Editing a minibinder against a Stenotrophomonas HEAT repeat protein

The starting design is a 68-residue minibinder that lays its first helix across a mostly helical, acidic face of the target, a HEAT repeat domain-containing protein from Stenotrophomonas (possibly just one domain of it).

Target: MDTPPFDALLGYLGQSEDHTWTQYICEHVAKGVLRRFEAHDWQRLQKMIAAQPAFWQQRCTDALGECMKPEALPLLFSQLHSSDDDSRILAAYHLQWMEVPVGPEVVDVLREILSRIPAAERAEYQEITQLLERALAAG

Starting binder: MLTEEEEKTAFRIEFALKRVYRLERKNGSDNFFEALAKELSGIGDLTPDQVEYFYRLAITEYEFPRAA

Modelled complex:
Amino acid sequence: MDTPPFDALLGYLGQSEDHTWTQYICEHVAKGVLRRFEAHDWQRLQKMIAAQPAFWQQRCTDALGECMKPEALPLLFSQLHSSDDDSRILAAYHLQWMEVPVGPEVVDVLREILSRIPAAERAEYQEITQLLERALAAG
Amino acid sequence: MLTEEEEKTAFRIEFALKRVYRLERKNGSDNFFEALAKELSGIGDLTPDQVEYFYRLAITEYEFPRAA
Repeated sequence: MDTPPFDALLGYLGQSEDHTWTQYICEHVAKGVLRRFEAHDWQRLQKMIAAQPAFWQQRCTDALGECMKPEALPLLFSQLHSSDDDSRILAAYHLQWMEVPVGPEVVDVLREILSRIPAAERAEYQEITQLLERALAAG
Repeated sequence: MLTEEEEKTAFRIEFALKRVYRLERKNGSDNFFEALAKELSGIGDLTPDQVEYFYRLAITEYEFPRAA
């Protein structure tokens, strides 16, 4: 019997940081679970993702970036504004690797994300800088 | 339960691994292990033992999803 896809998502994301999460699990969630989402599943996720704990937002954002569904894009853009800095970084990472068109509307938030990263660590986050450069060039 | 510092280090390592996986998809597998070693070494806070540990962990995760 197939688990409803939203319930499957909840099971894989887990109840705590201690629940296993790997790149393999992330890709399975993206391709095996999120691709089964119907309109009401996407609407439910849109309403709840920002209120979730940091680990949940991070795992969910990762799966959204791997799923290649157009419904994931608004969630990825909204995660640029997450209260969790690591979720914001992951959203920018995925938007850059997906080569999503971006414009001036994301410049301020990308600068804010970079400003919160210690200067010594910023070189580790080249995808964010690259995304910002594309957003600036488009304007 | 991880300390705040341990959580930050784990995220930086996971983020580096994500780049390596994306490079592998874009460029093929030819440079996967060299790219992995380069990215982990670029995290200046890691000891050689930590680099070795995370290198082996990433190889295991990389190889298990592809096992026949």

Every structure and every change in binding here comes from computation, not measurement.

The binder's F11 and F15 share a patch formed by the target's D86, I89, L90, Y93, Y125 and E127. Around them, the binder's R12, K18, R19, R22 and R25 form salt bridges with acidic target residues. Farther along, binder L23 meets target W97, while Y21 and the third helix's P65 rest against target Q23 and Y24. Edits always name binder positions, and the baseline is the best design so far, initially this one.

1. Q: Do K18Y and R19K together improve predicted binding? A: No, they make it worse. On the first helix, K18 pairs with target D62, and R19 reaches target E127 and the backbone of E124. Tyrosine drops a charge and lysine offers fewer hydrogen-bonding groups than arginine, but the design cannot be placed reliably, and either edit could be responsible.

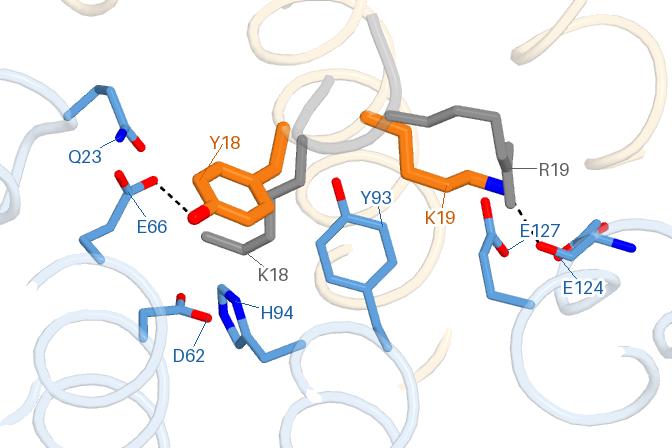
K18Y and R19K near target D62, Y93, E124 and E127, with old side chains gray, new ones orange and target residues blue. Each close-up shows one of several predicted models, with close polar atoms joined by dashes; a bond that most other predictions lack is treated as absent in the text.

2. Q: Should a design with K18W and R22M bind worse than the baseline? A: Yes, it is predicted to be far worse. The original residues form salt bridges with target D62 and E66, and both replacements are uncharged. Losing that much charge opposite an acidic surface may be the trouble, though the new binding position is uncertain.

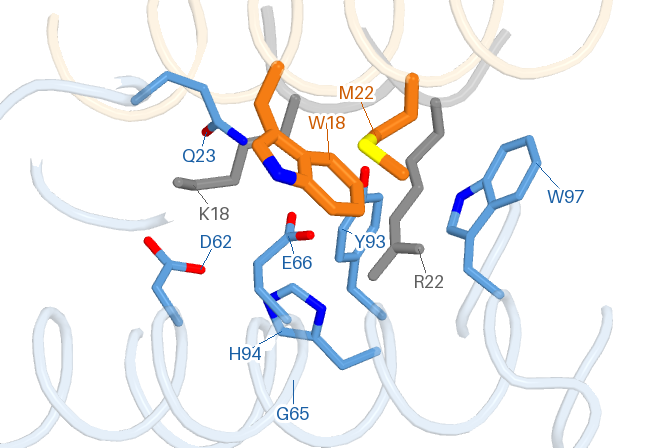
K18W and R22M, laid onto the earlier design's pose, near target D62, E66, Y93 and W97.

3. Q: Where does I43V land relative to the baseline? A: Far below it in predicted binding, with no dependable placement on the target. I43 sits in a binder loop and only grazes target E124, so its contacts do not explain why losing one carbon matters so much. It may help support the binder's own fold.

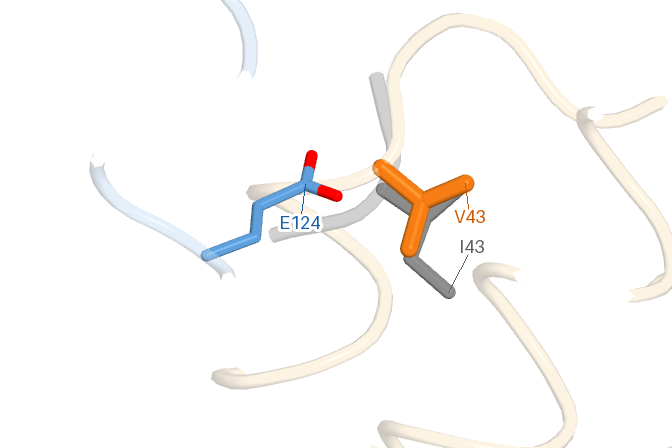
I43V near target E124.

4. Q: Do R12Y and E61M improve predicted binding? A: No, they make it much worse. R12 forms salt bridges with target E121 and E124, which tyrosine cannot replace, while E61 on the third helix merely brushes target T22, Q23 and Y24. The lost charge at 12 is a plausible cause, but the edits come together and the modelled complex is unreliable.

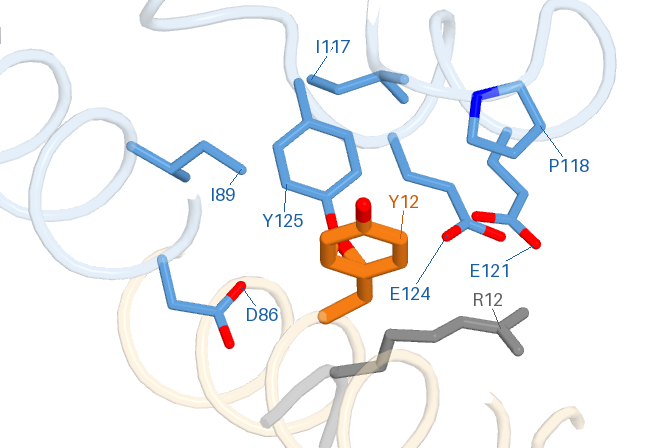
R12Y near target E121, E124 and Y125.

5. Q: Is G42Y expected to bind worse than the baseline? A: Yes, worse. This glycine in the second helix hardly reaches target E124, whereas tyrosine lies against it. The added contact brings no benefit, perhaps because a ring is a poor partner for a carboxylate, or because the binder needs glycine's flexibility here.

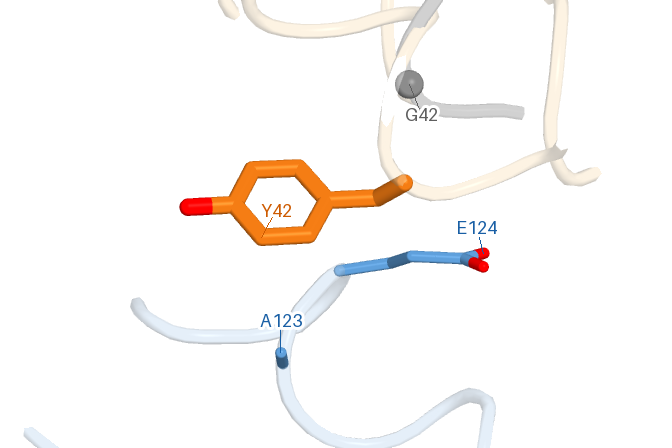
G42Y near target A123 and E124.

6. Q: Where does the design with R22K and I43T fall? A: Far below the baseline in the prediction, and its position on the target is unresolved. Lysine keeps the charge that R22 offers target E66, but lacks the flat end group that suits neighboring Y93 and W97. Since editing the loop's I43 alone is already costly, R22K need not be the cause.

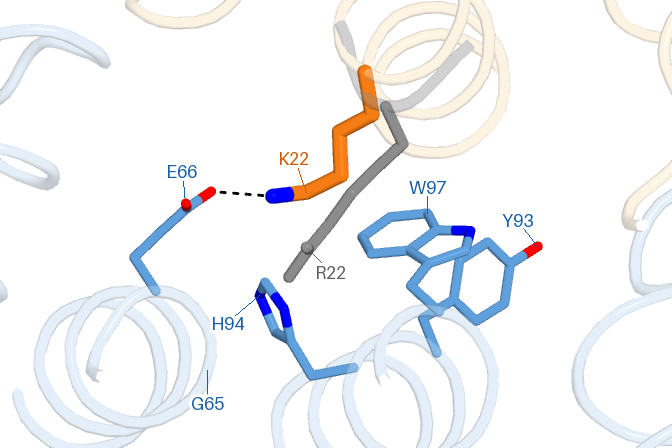
R22K near target E66, Y93, H94 and W97.

7. Q: Does F15L improve predicted binding? A: Yes, and it becomes the baseline. Leucine keeps phenylalanine's contacts with target I89, Y93 and Y125, giving up the one with charged E127. Meanwhile, binder K18 shifts from target Y93 to W97. A smaller nonpolar side chain may fit this patch better and let the helix settle.

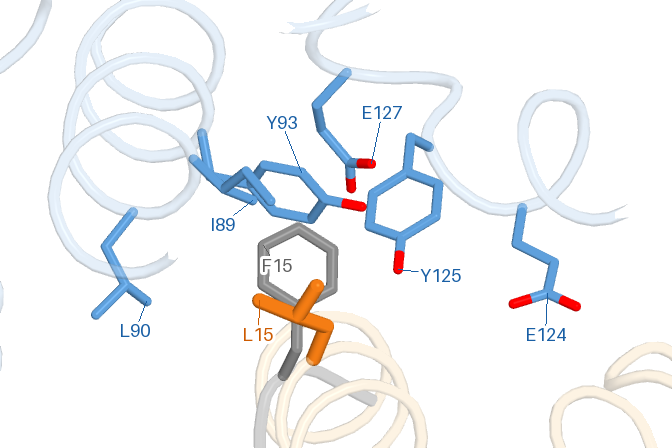
F15L among target I89, Y93, Y125 and E127.

8. Q: Should K18D with R22F bind worse than the new baseline? A: Yes, the prediction is worse. Both positions still touch target W97, but the salt bridges to target D62 and E66 disappear, and D18 puts a negative charge beside D62. That repulsion is a likely contributor, although this pair does not isolate it.

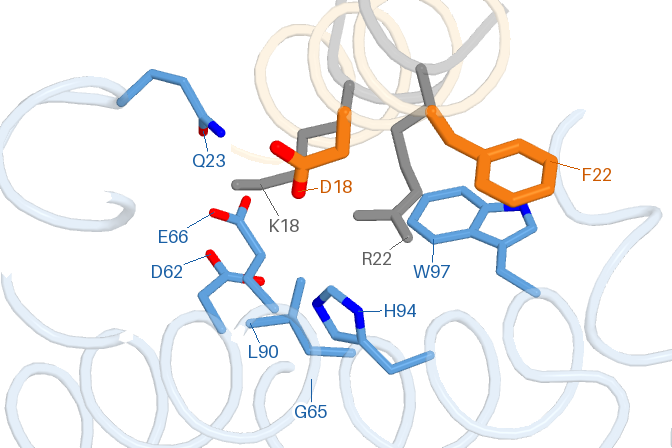
K18D and R22F near target D62, E66, L90 and W97.

9. Q: Where does R19A land? A: Below the baseline in predicted binding. Arginine hydrogen-bonds to target Y93 and the E124 backbone, lies along Q126 and pairs with E127. Alanine makes only glancing contact with target W97 and E127, suggesting that this position needs reach and polar groups.

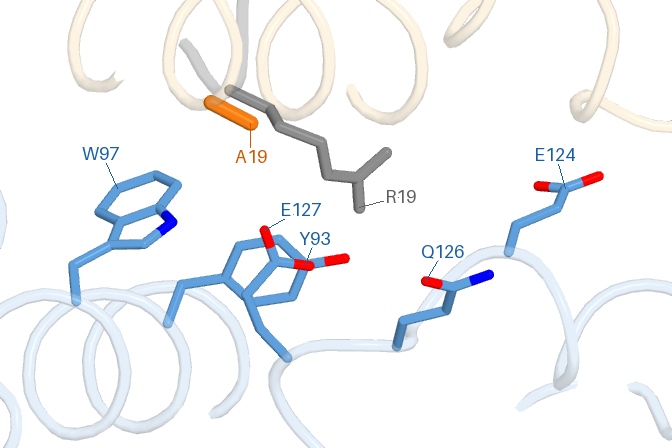
R19A near target Y93, E124, Q126 and E127.

10. Q: Does P65V improve predicted binding? A: No, it is roughly neutral, and the baseline stays. Valine sits against target Q23 and Y24 just as proline does. Either compact, nonpolar residue seems to serve at this spot on the third helix.

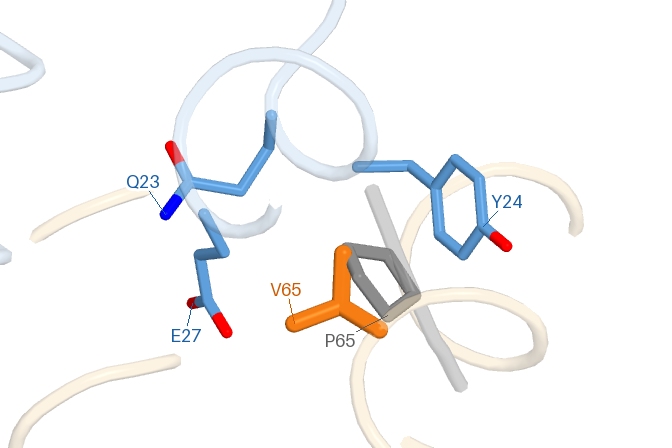
P65V near target Q23, Y24 and E27.

11. Q: Is R22W expected to bind worse than the baseline? A: No, about the same, so it is not adopted. Tryptophan keeps the contact with target W97 and loses the salt bridge to E66. Either that bridge is worth little, or the larger ring makes up for it.

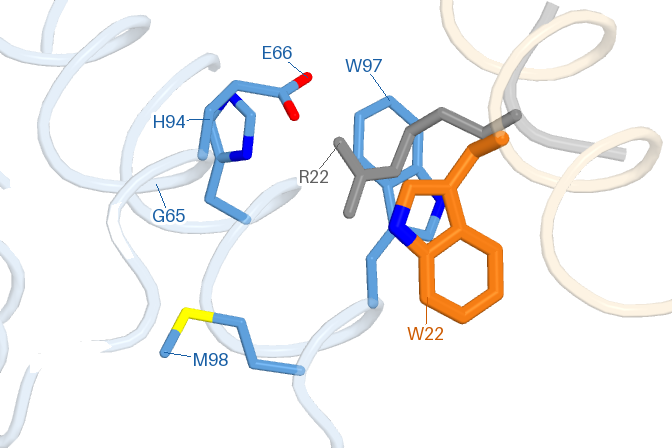
R22W near target E66, H94 and W97.

12. Q: Where does L15R land relative to the baseline? A: Far below it in the prediction. Arginine retains leucine's neighbors, target I89, Y93 and Y125, and even adds a salt bridge to D86 and a hydrogen bond to Y125. However, binder F11 loses target I89, and binder K18 loses target L90. Forcing a charge into this largely nonpolar patch probably costs more than the new bonds repay.

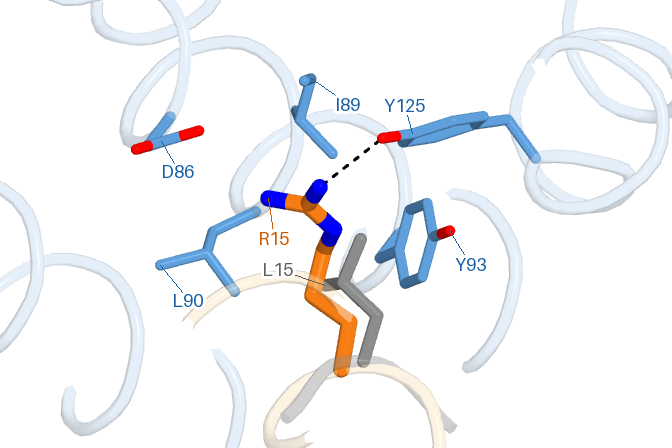
L15R among target D86, I89, Y93 and Y125.

13. Q: Do R22E and E63F improve predicted binding? A: No, they are roughly neutral and are left behind. E22 still touches target W97 but cannot pair with E66. On the third helix, F63 gives up E63's contacts with target T22 and Q23, while binder K26 gains a hydrogen bond to the target's W97 backbone. Unless these effects cancel, position 22 does not need a positive charge.

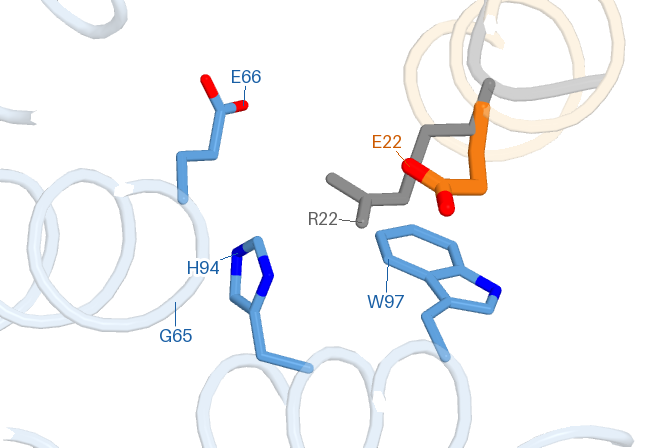
R22E near target E66, H94 and W97.

14. Q: Should R12N bind worse than the baseline? A: Yes, it is predicted to be worse. Asparagine hydrogen-bonds to target Y125 but loses arginine's salt bridges with E121 and E124, and binder L15 slips off target I89. Binder K8 picks up target E121, apparently without making good the loss. This acidic corner seems to favor a long, positive side chain at 12.

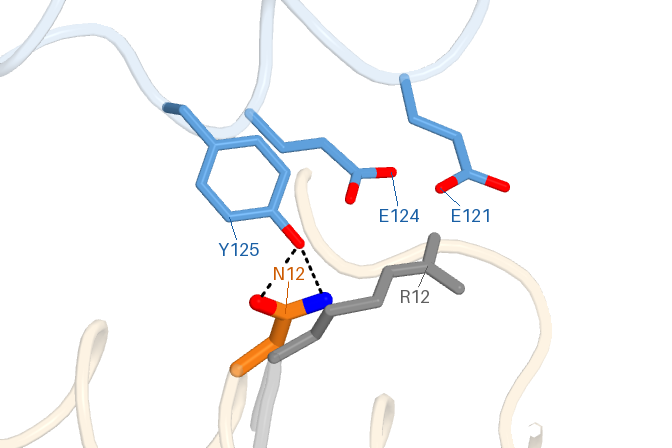
R12N near target E121, E124 and Y125.

15. Q: Where does R22Q combined with P65V land? A: Above the baseline in predicted binding, so both edits carry forward. Q22 stays against target W97 without the E66 salt bridge, V65 keeps target Y24 but leaves Q23, and binder R66 gains a salt bridge to target E27. P65V alone is neutral, which points to R22Q or to the combination. Glutamine may suit a spot that borders both a ring and a carboxylate.

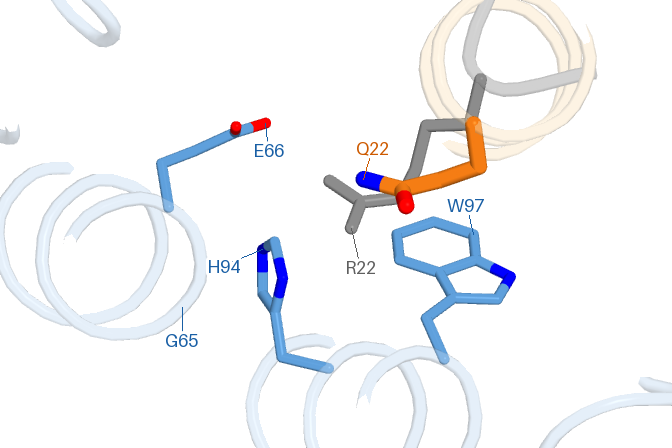
R22Q near target E66, H94 and W97.

16. Q: Does K18R improve predicted binding? A: No, it makes it worse. Arginine preserves lysine's hydrogen bond to target Q23, salt bridge to D62 and contact with W97. Yet it no longer nestles against D62, and binder V65 loses target Y24. Charge alone seems insufficient here, and lysine's slimmer tip may fit better.

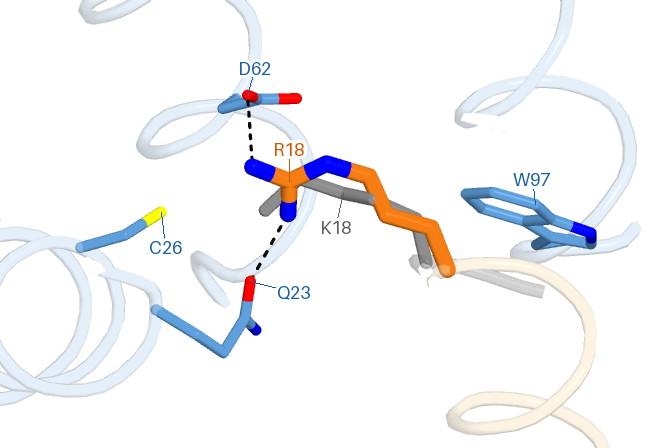
K18R near target Q23, D62 and W97.

17. Q: Is L17K expected to bind worse than the baseline? A: No, it should bind better, and it becomes the baseline. Neither residue at this first-helix position makes lasting contact with the target, so the effect appears indirect. Binder K18 gains a salt bridge to target E66, binder R19 hydrogen-bonds to target Y93, and binder E14 no longer crowds target D62. Extra positive charge may also suit this acidic face.

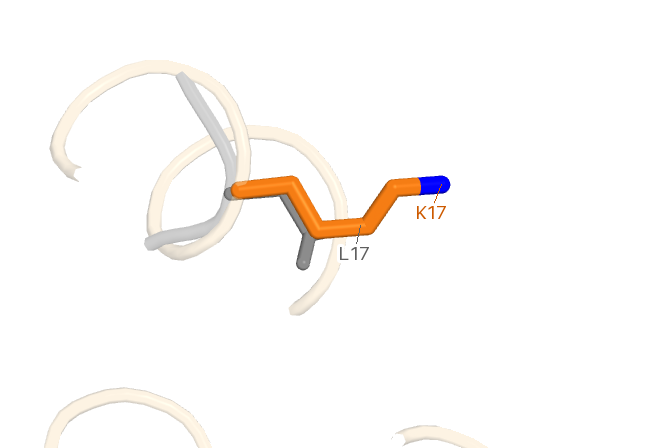
L17K, with no target residue close enough to be drawn.

18. Q: Where does Y21F land? A: Below the baseline in predicted binding, so tyrosine stays. Both rings rest on target Q23, but binder K18 loses its bridge to target E66. Tyrosine's hydroxyl bonds to target E27 in some earlier designs, though not in this baseline, so the direct contacts leave the drop unexplained.

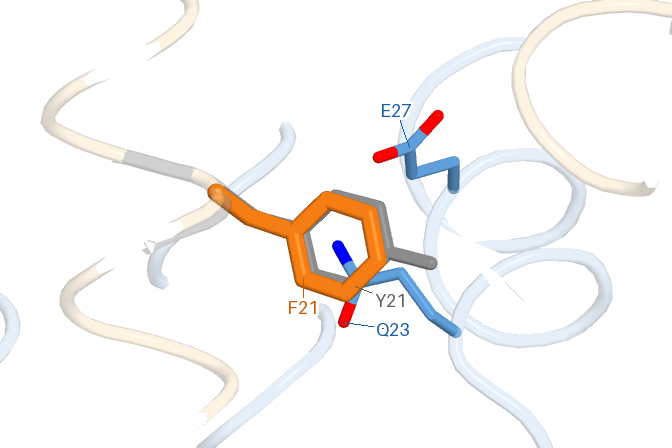
Y21F near target Q23 and E27.

The best design overall comes from step 17 and carries F15L, L17K, R22Q and P65V. It is predicted to bind far better than the start, and its interface is modelled with confidence.

Final binder: MLTEEEEKTAFRIELAKKRVYQLERKNGSDNFFEALAKELSGIGDLTPDQVEYFYRLAITEYEFVRAA

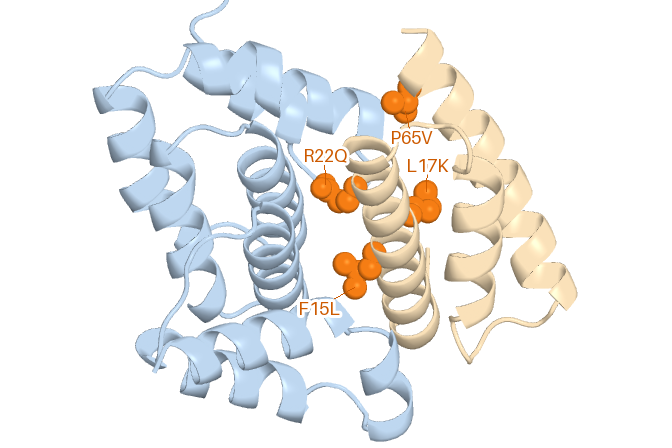
The whole final complex, with the target pale blue, the binder pale orange and side chains that differ from the start as orange spheres.

What does this target want from a binder? The predictions favor a helix with a nonpolar center and positive charges around it. Binder F11, never edited, and L15 cover the target's I89, L90, Y93 and Y125 patch, with leucine preferred to phenylalanine at 15. Arginine at 12 serves target E121 and E124, arginine at 19 serves target Y93, E124 and E127, and lysine at 18 serves target D62 and E66.

At the edges, the predictions favor lysine at 17 and tyrosine at 21. Position 22 tolerates varied side chains against target W97, with glutamine doing best when paired with V65, which lies on target Y24. They weigh against a charge at 15, shortening 12 or 19, swapping lysine for arginine at 18, and disturbing G42 or I43, however little those two touch the target.